Engineer: What is the target, and where does the binder sit?

Analyst: It is a thioredoxin domain-containing protein from Thermofilaceae, possibly just one domain of it. The site spans a strand, a loop and the helical surface beside them.

Engineer: The target sequence is: MTEVYAQPGPGTPNGLYVYSREKRGWVLLDRFWLGDNGVHVIYFDNTFCPACRRFDKAWFTFVEKSADRADNTYFMIALCDWFARQCSSEHSKRLFEIFDVHVSPTILFLLRENGKIKRSLKNEGSMTLDRLTLTYALFTATL

Our starting minibinder is: MSVEILRLRVDDDEVALAPPAPSSPTVEISRDGRVIRIRARSRDDGERWLFTIDLEPDDDGRLVPREITQRAV

The two are predicted to dock like this:
Amino acid sequence: MTEVYAQPGPGTPNGLYVYSREKRGWVLLDRFWLGDNGVHVIYFDNTFCPACRRFDKAWFTFVEKSADRADNTYFMIALCDWFARQCSSEHSKRLFEIFDVHVSPTILFLLRENGKIKRSLKNEGSMTLDRLTLTYALFTATL
Amino acid sequence: MSVEILRLRVDDDEVALAPPAPSSPTVEISRDGRVIRIRARSRDDGERWLFTIDLEPDDDGRLVPREITQRAV
């Protein structure tokens, strides 16, 4: 069963979500997953986090503006109630643990090639839409 | 309107960080040369930011910026 959500957060299940351009919504994954190749932008979100609630507008606006032009980017949300310590999704909990996420919101940018991390940028705390957009653009620029 | 960014070049690699104030960023490098910390003030809102860049050797032994952490301080 594939469940699609307009805006994962409070009131939706803990879990890993991937944005689907085709479905114009967020697909709740039934397994732990990261793409083997490409850029990942992962929002680590706690349902109980007031700063996350304030950040949500910037995040969803950013994804909606970026997704149509970003063929090789996976936009993801890892949703827990309160970090790995309070998480009803084993898959989201695992991501919080792997990347040692102890600040929320946290936005992680990953470049993966053949299943390995080539570069990462972790932003601990909120960002404005403009800073989020610029950070993404700079992370994806190739030199 | 121009946007100022901080550029760090390590050998042939570059890391670009958005956007500090142009005033006097400070740079600290760990004794083993593997961690660079940059403190800068954001022009947008005056907030102080800490960027931590972890360097790791690639297959050729060159240090590359592998992991970056940024946060307001």

How do they meet?

Analyst: Binder strand 6 pairs backbone to backbone with the target's Lys118–Glu124 strand. Binder strands 1, 2 and 5 cover the helical residues Arg131, Leu134 and Leu138. Residues numbered above 100 are the target's, the rest the binder's. All structures and changes in binding here are computed, not measured.

Engineer: With the start as the reference, take Leu17Lys/Glu67His. Leu17 grazes Leu138, and Glu67 grazes Ser120.

Analyst: It ranks far worse, with no reliable binding pose. Lysine may suit the greasy Leu138 poorly, but neither swap is isolated.

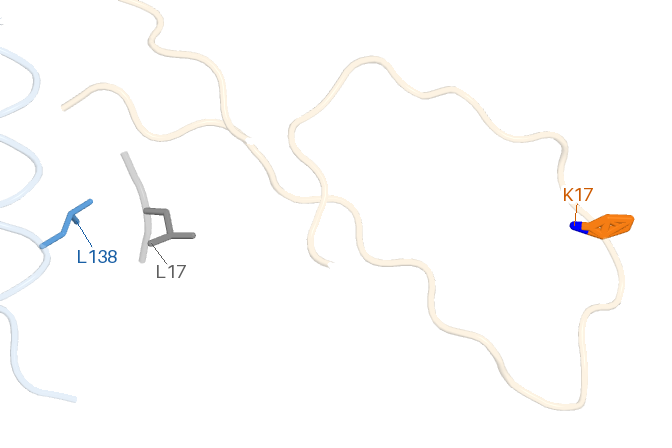
Leu17Lys near Leu138, overlaid on the reference pose, with the old side chain gray, the new orange and target residues blue. These views use one predicted model apiece and draw its polar contacts as dashes; the description keeps to bonds found in a majority of the models.

Engineer: Thr69Asp/Ala72Arg? Thr69 rests against Glu124, which Ala72 just brushes.

Analyst: The modelled interface deteriorates sharply, leaving no trustworthy pose. Aspartate could repel Glu124.

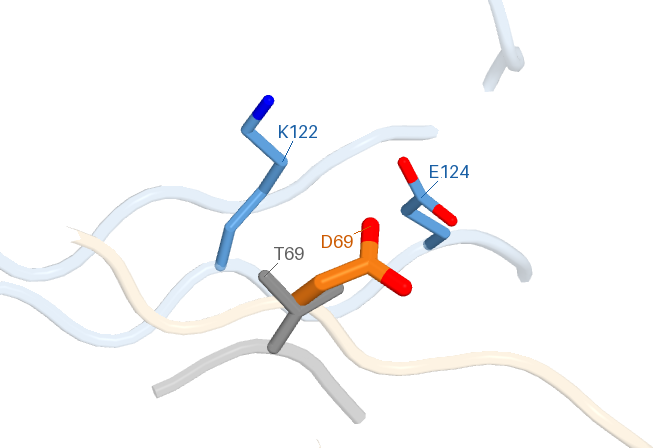
Thr69Asp near Lys122 and Glu124, overlaid on the reference pose.

Engineer: Pro65Glu/Arg66Tyr/Gln70Arg/Arg71His? Pro65 makes a backbone hydrogen bond to Arg119. Arg66 holds Lys118 and Ser120, Gln70 spans Leu121 through Glu124, and Arg71 leans on Glu124.

Analyst: This is predicted to be very harmful, and placement becomes uncertain. Rewriting so much of the pairing strand may unsettle it.

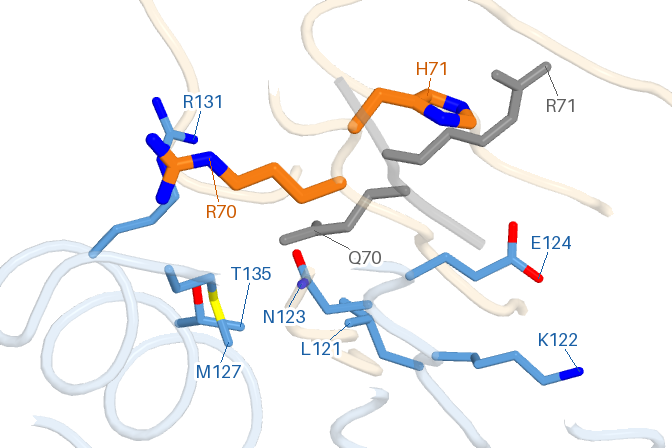
Gln70Arg/Arg71His near Leu121, Asn123 and Glu124, overlaid on the reference pose.

Engineer: Asp13Met/Ala16Arg? Asp13 forms a salt bridge with Arg119, and Ala16 sits against Leu138.

Analyst: It ranks much worse, without a dependable pose. Methionine cannot make that bridge, and arginine brings charge to a hydrophobic spot. Either could matter.

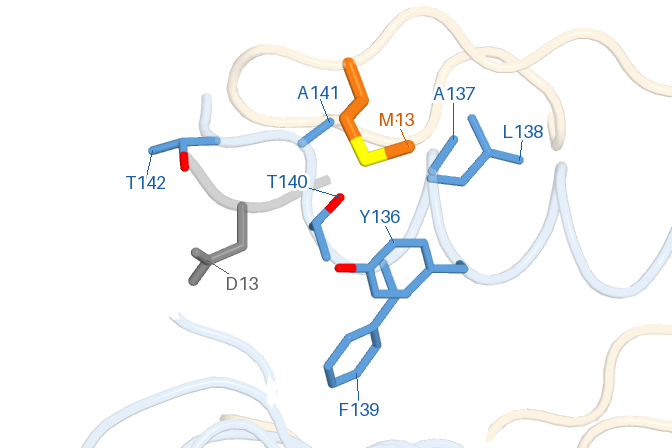
Asp13Met near Leu138 and Thr142, overlaid on the reference pose.

Engineer: Asp13Ser/Ala16Pro/Leu17Met/Arg66Asp? The old residues meet Arg119, Leu138, Lys118 and Ser120.

Analyst: The modelled interface deteriorates greatly, and no clear pose emerges. Besides the lost bridge, proline lacks a backbone NH and may distort strand 2.

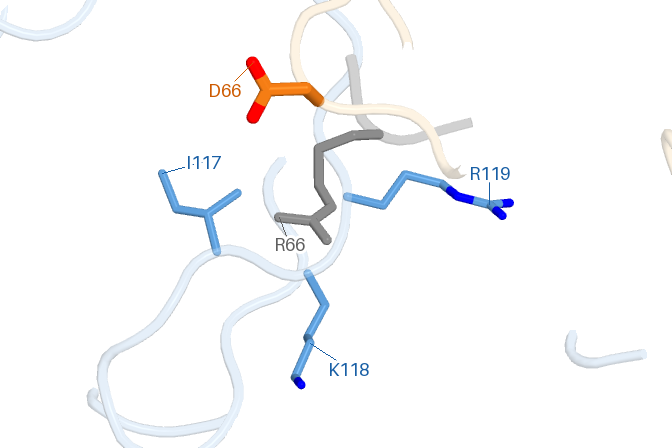
Arg66Asp near Ile117, Lys118 and Arg119, overlaid on the reference pose.

Engineer: Val15Glu/Arg66His/Ile68Lys/Gln70Arg? Val15 skims Arg119. The others pair with the target strand, Ile68 and Gln70 also touching Leu121.

Analyst: The combination ranks far worse and cannot be placed reliably. Positive charges around the nonpolar Leu121 are a plausible cause.

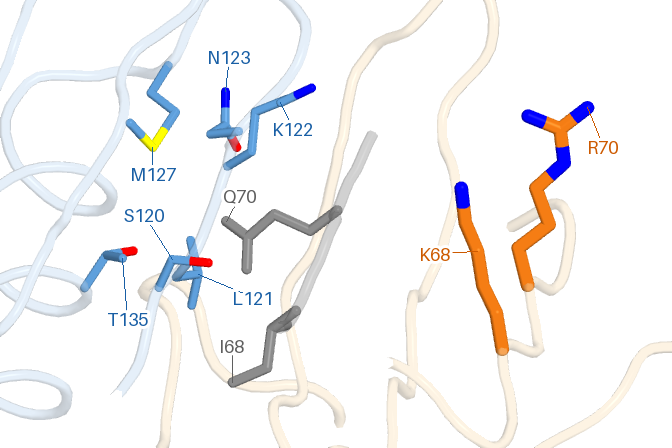
Gln70Arg/Ile68Lys near Leu121 and Asn123, overlaid on the reference pose.

Engineer: Glu14Asp/Ala18Gly/Trp49Phe/Glu67Tyr? Glu14 and Ala18 make backbone hydrogen bonds to Arg119 and Arg131, respectively. Ala18 also meets Leu134, Trp49 lies against Arg131, and Glu67 grazes Ser120.

Analyst: These are predicted to be strongly harmful, with the pose unresolved. Glycine and phenylalanine may leave too little surface against the helix.

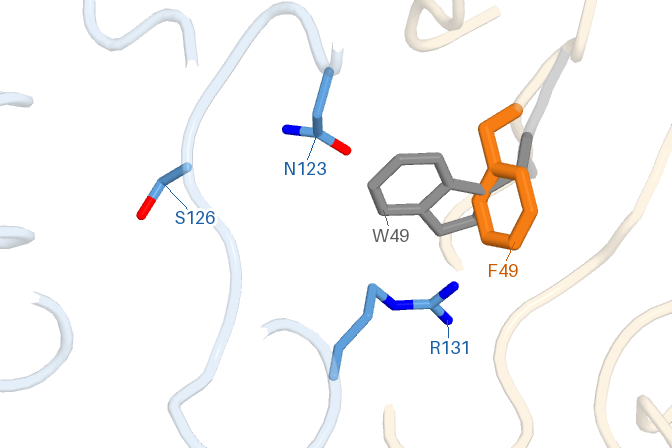
Trp49Phe near Asn123 and Arg131, overlaid on the reference pose.

Engineer: Pro65Tyr/Arg66Glu, where the originals hold Lys118 through Ser120?

Analyst: It ranks much worse, with no credible pose. The contacts don't explain why, since glutamate might seem to suit this basic stretch.

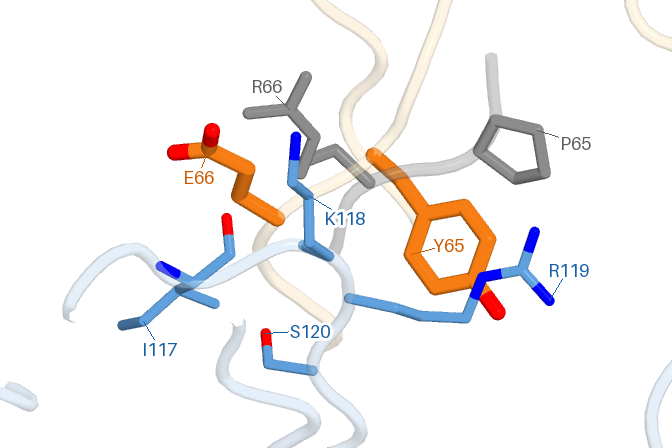
Pro65Tyr/Arg66Glu near Lys118 and Arg119, overlaid on the reference pose.

Engineer: Pro19Ala/Trp49Arg/Ile68Phe/Gln70Ala? Pro19 brushes Arg131, Trp49 rests on it, and Ile68 and Gln70 cover Leu121.

Analyst: The modelled interface deteriorates severely, and the pose is uncertain. Arg49 could repel Arg131, while alanine lacks glutamine's amide for bonding to Asn123.

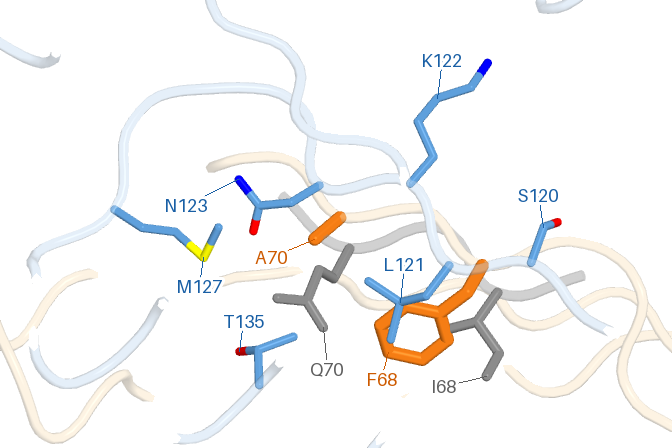
Ile68Phe/Gln70Ala near Leu121 and Asn123, overlaid on the reference pose.

Engineer: Val15Gln/Leu17Phe/Thr69Asn/Gln70Ser? The first pair skim Arg119 and Leu138, Thr69 touches Glu124, and Gln70 bonds to Asn123.

Analyst: That ranks far worse, lacking a settled pose. Serine may be too short to replace glutamine, and asparagine favors strands less than threonine.

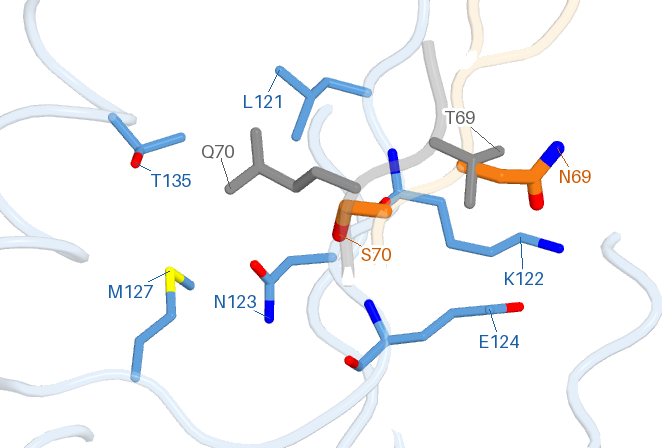
Gln70Ser/Thr69Asn near Asn123 and Glu124, overlaid on the reference pose.

Engineer: Thr69Glu/Arg71Tyr? Both old residues lie against Glu124.

Analyst: The pair is predicted to be very harmful, yielding no convincing pose. Adding an acid and removing a base beside Glu124 probably worsens the electrostatics.

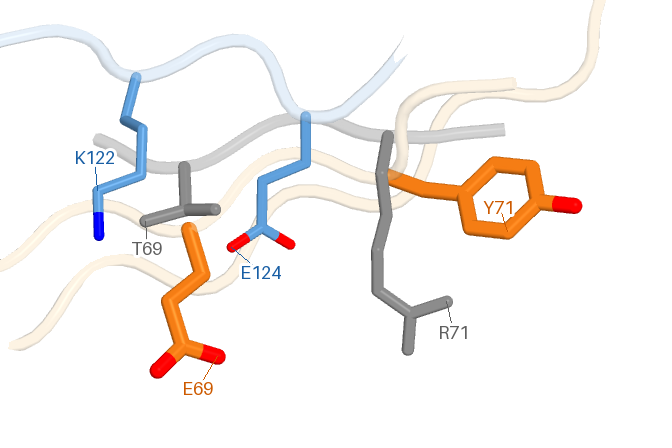
Thr69Glu/Arg71Tyr near Lys122 and Glu124, overlaid on the reference pose.

Engineer: Pro19Ile/Phe51Tyr? Pro19 grazes Arg131, while Phe51, on strand 5, has no lasting target contact.

Analyst: The modelled interface improves greatly, and this becomes the reference. Tyr51 hydrogen-bonds to Arg131, Ile5 gains Leu134, and Trp49 gains Asn123. Ile19 still only brushes Arg131. The added hydroxyl may anchor that arginine, and isoleucine may regularize strand 2, so credit cannot be divided.

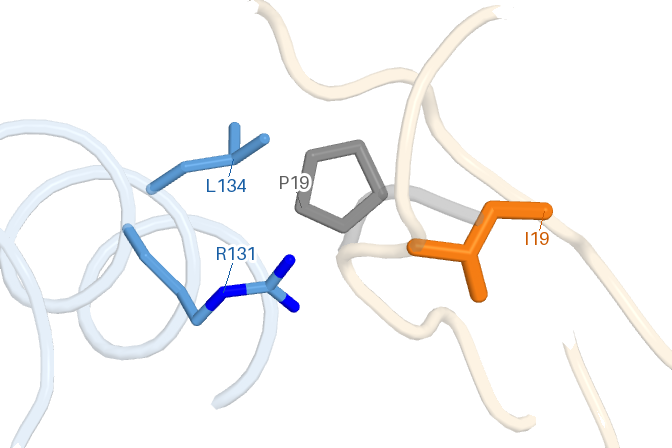
Pro19Ile near Arg131 and Leu134.

Engineer: From there, Pro20Asp/Thr69Lys/Gln70Tyr/Ala72Tyr? Pro20 skims Arg131, Thr69 and Ala72 border Glu124, and Gln70 spans Leu121 through Glu124.

Analyst: It ranks far worse, with no reliable placement. Tyrosine may not fit Gln70's niche. Every variant altering Thr69 or Gln70 so far loses its pose, though always with other swaps present.

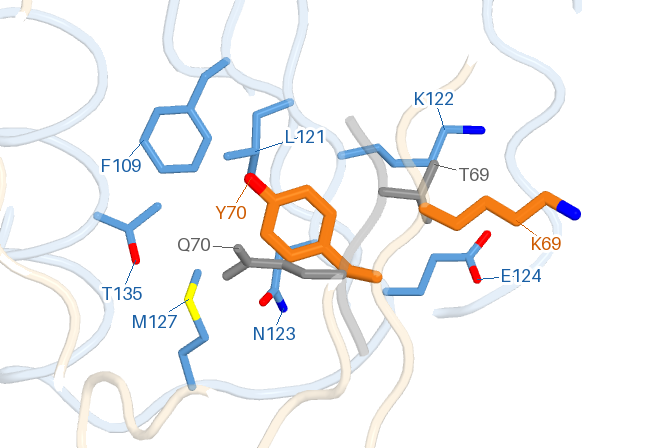
Gln70Tyr/Thr69Lys near Leu121, Asn123 and Glu124, overlaid on the reference pose.

Engineer: Glu14Asp/Pro20Phe? Glu14 has its backbone bond to Arg119, and Pro20 lightly touches Arg131.

Analyst: These are predicted to be highly harmful. Phe20 settles against Arg131 and Leu134, but Asp14 loses steady contact, and the Ile5–Leu134 and Trp49–Asn123 contacts vanish. The ring's new packing apparently fails to offset those losses.

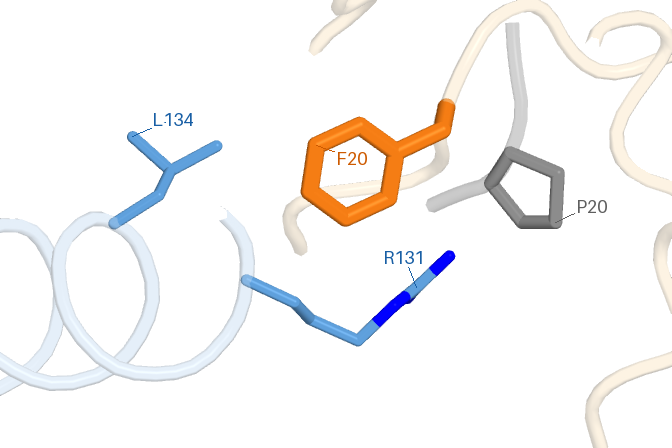
Pro20Phe near Arg131 and Leu134.

Engineer: Val15Tyr/Leu17Tyr/Pro65Glu/Glu67Gln? Val15 grazes Arg119, Leu17 grazes Leu121 and Leu138, Pro65 bonds to and rests on Arg119, and Glu67 skims Ser120.

Analyst: The modelled interface deteriorates markedly, and the binder shifts. Glu65 bridges to Arg119, and Met1 and Val3 gain helix contacts. But neither tyrosine engages, Ile5 leaves Leu134 and Leu138, and Glu14 loses its bond. The rings may be too bulky for the original fit.

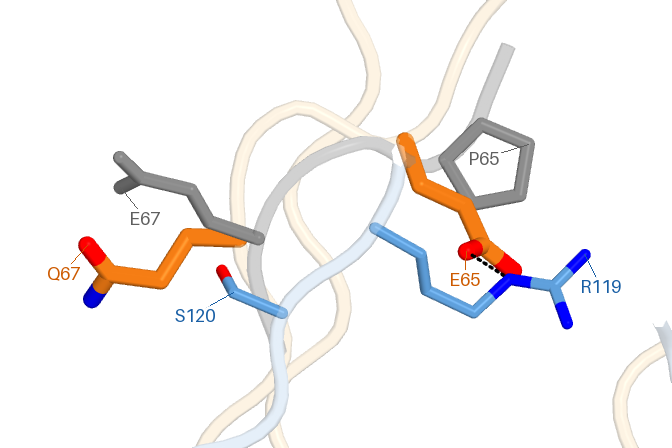
Pro65Glu/Glu67Gln near Arg119 and Ser120.

Engineer: Val3Leu/Val15Ala/Val64Glu/Pro65Ile? Val3 touches Leu134, Val15 brushes Arg119, Val64 has no steady partner, and Pro65 holds Arg119.

Analyst: It ranks better and becomes the reference. Leu3 reaches Asp130, Arg131 and Leu134, Glu64 forms a salt bridge with Lys118, Ile65 keeps the Arg119 contacts, and Ala15 grazes Arg119 and Thr142. Leu17 now rests on Leu121 and Pro20 on Arg131, although Ile5–Leu134 and Trp49–Asn123 are lost. Longer reach and complementary charge probably contribute, but no swap is isolated.

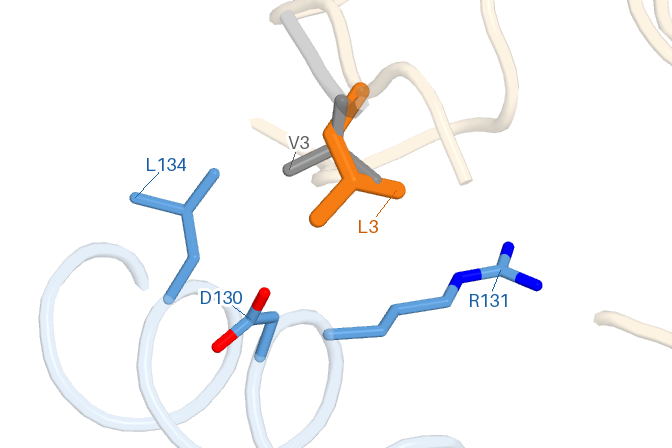
Val3Leu near Asp130, Arg131 and Leu134.

Engineer: Met1Leu/Glu67Gln? Met1, in a loop, skims Thr128 and Arg131, and Glu67 skims Ser120.

Analyst: They are predicted to be harmless, ranking about level, so the reference stays. Leu1 has no lasting contact, and Gln67 still grazes Ser120. Both positions seem peripheral.

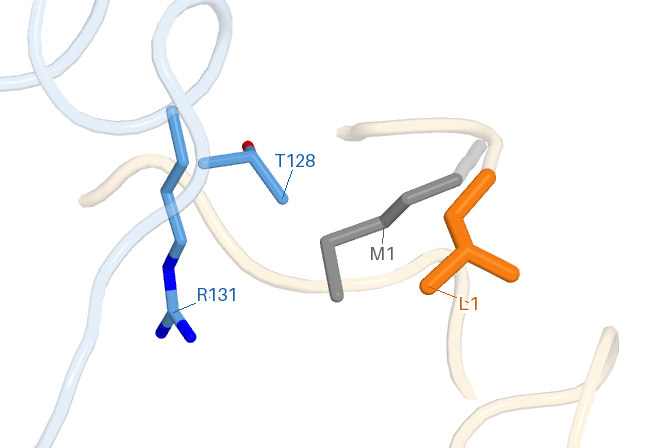
Met1Leu near Thr128 and Arg131.

Engineer: Ile19Trp/Ile68Val? Ile19 brushes Arg131, while Ile68 pairs with Ser120 and Lys122 and covers Leu121.

Analyst: This ranks worse. Both positions keep their contacts, and Arg71 gains a salt bridge with Glu124, but the Leu17–Leu121, Pro20–Arg131 and Ile65–Arg119 packing disappears. The smaller valine or bulkier tryptophan may loosen the surrounding fit.

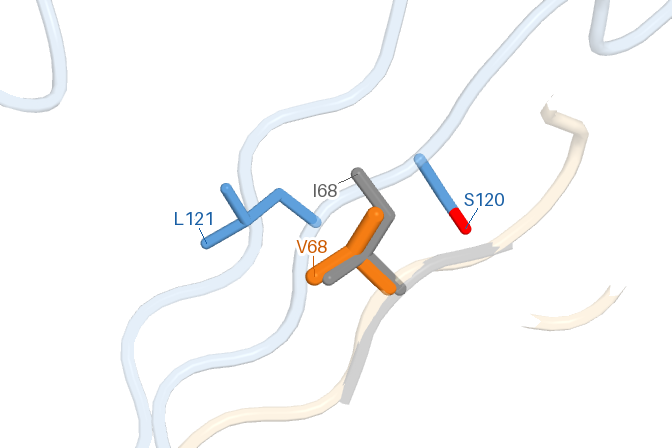
Ile68Val near Ser120 and Leu121.

Engineer: Ala16Phe/Arg66Lys? Ala16 meets Leu138, and Arg66 pairs with Ser120's backbone.

Analyst: The ranking is essentially unchanged, so neither is kept. Phe16 still meets Leu138. Lys66 preserves the pairing, touches Ile117 and Lys118, and bonds to Ile117's backbone. Keeping position 16 hydrophobic and position 66 basic may explain the tolerance.

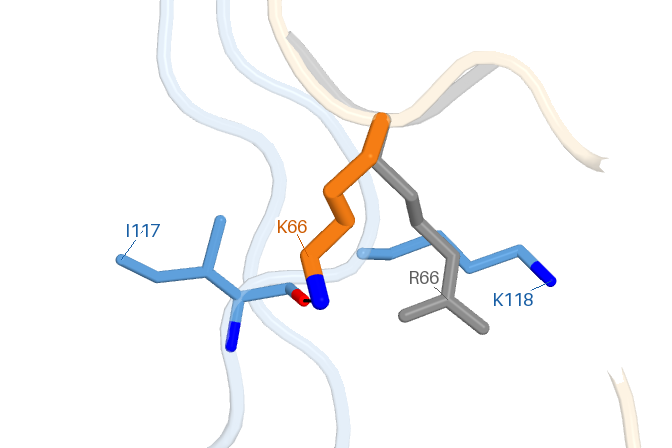
Arg66Lys near Ile117 and Lys118.

Engineer: Which design is best overall?

Analyst: The one carrying Val3Leu/Val15Ala/Pro19Ile/Phe51Tyr/Val64Glu/Pro65Ile. It ranks far better than the start, with a confidently predicted interface.

Its sequence is: MSLEILRLRVDDDEAALAIPAPSSPTVEISRDGRVIRIRARSRDDGERWLYTIDLEPDDDGRLEIREITQRAV

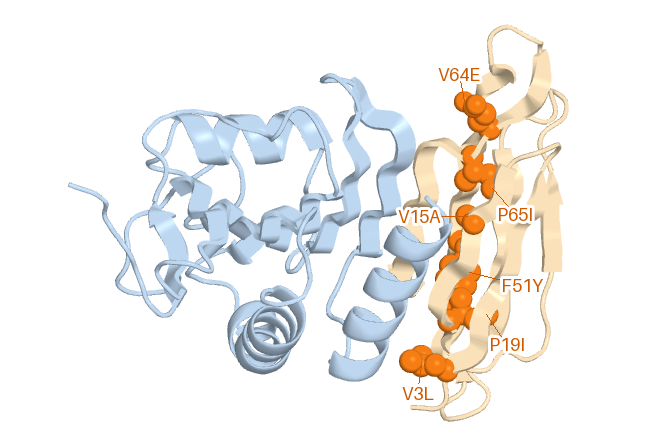
The final complex, with the target pale blue, the binder pale orange and side chains differing from the start as orange spheres.

Engineer: What does this target want from a binder?

Analyst: The predictions favor backbone pairing through binder positions 66, 68 and 70, with isoleucine at 68 against Leu121 and glutamine at 70 bonding to Asn123. Thr69 and Arg71 flank Glu124. Acids at 13 and 64 complement Arg119 and Lys118, while Glu14 and Ile65 make backbone bonds to Arg119.

They also favor nonpolar residues at 3, 5, 16, 17 and 18 over Leu121, Leu134 and Leu138. Around Arg131 they favor Trp49 and Pro20 for packing and Tyr51 for a hydrogen bond, with Ile19 alongside.

They disfavor charges against those leucines, acids at 69, replacing Gln70, and large rings at 15, 17, 19 or 20. Because every round combines swaps, these preferences remain inferences. A new salt bridge also seems insufficient when neighboring packing is lost.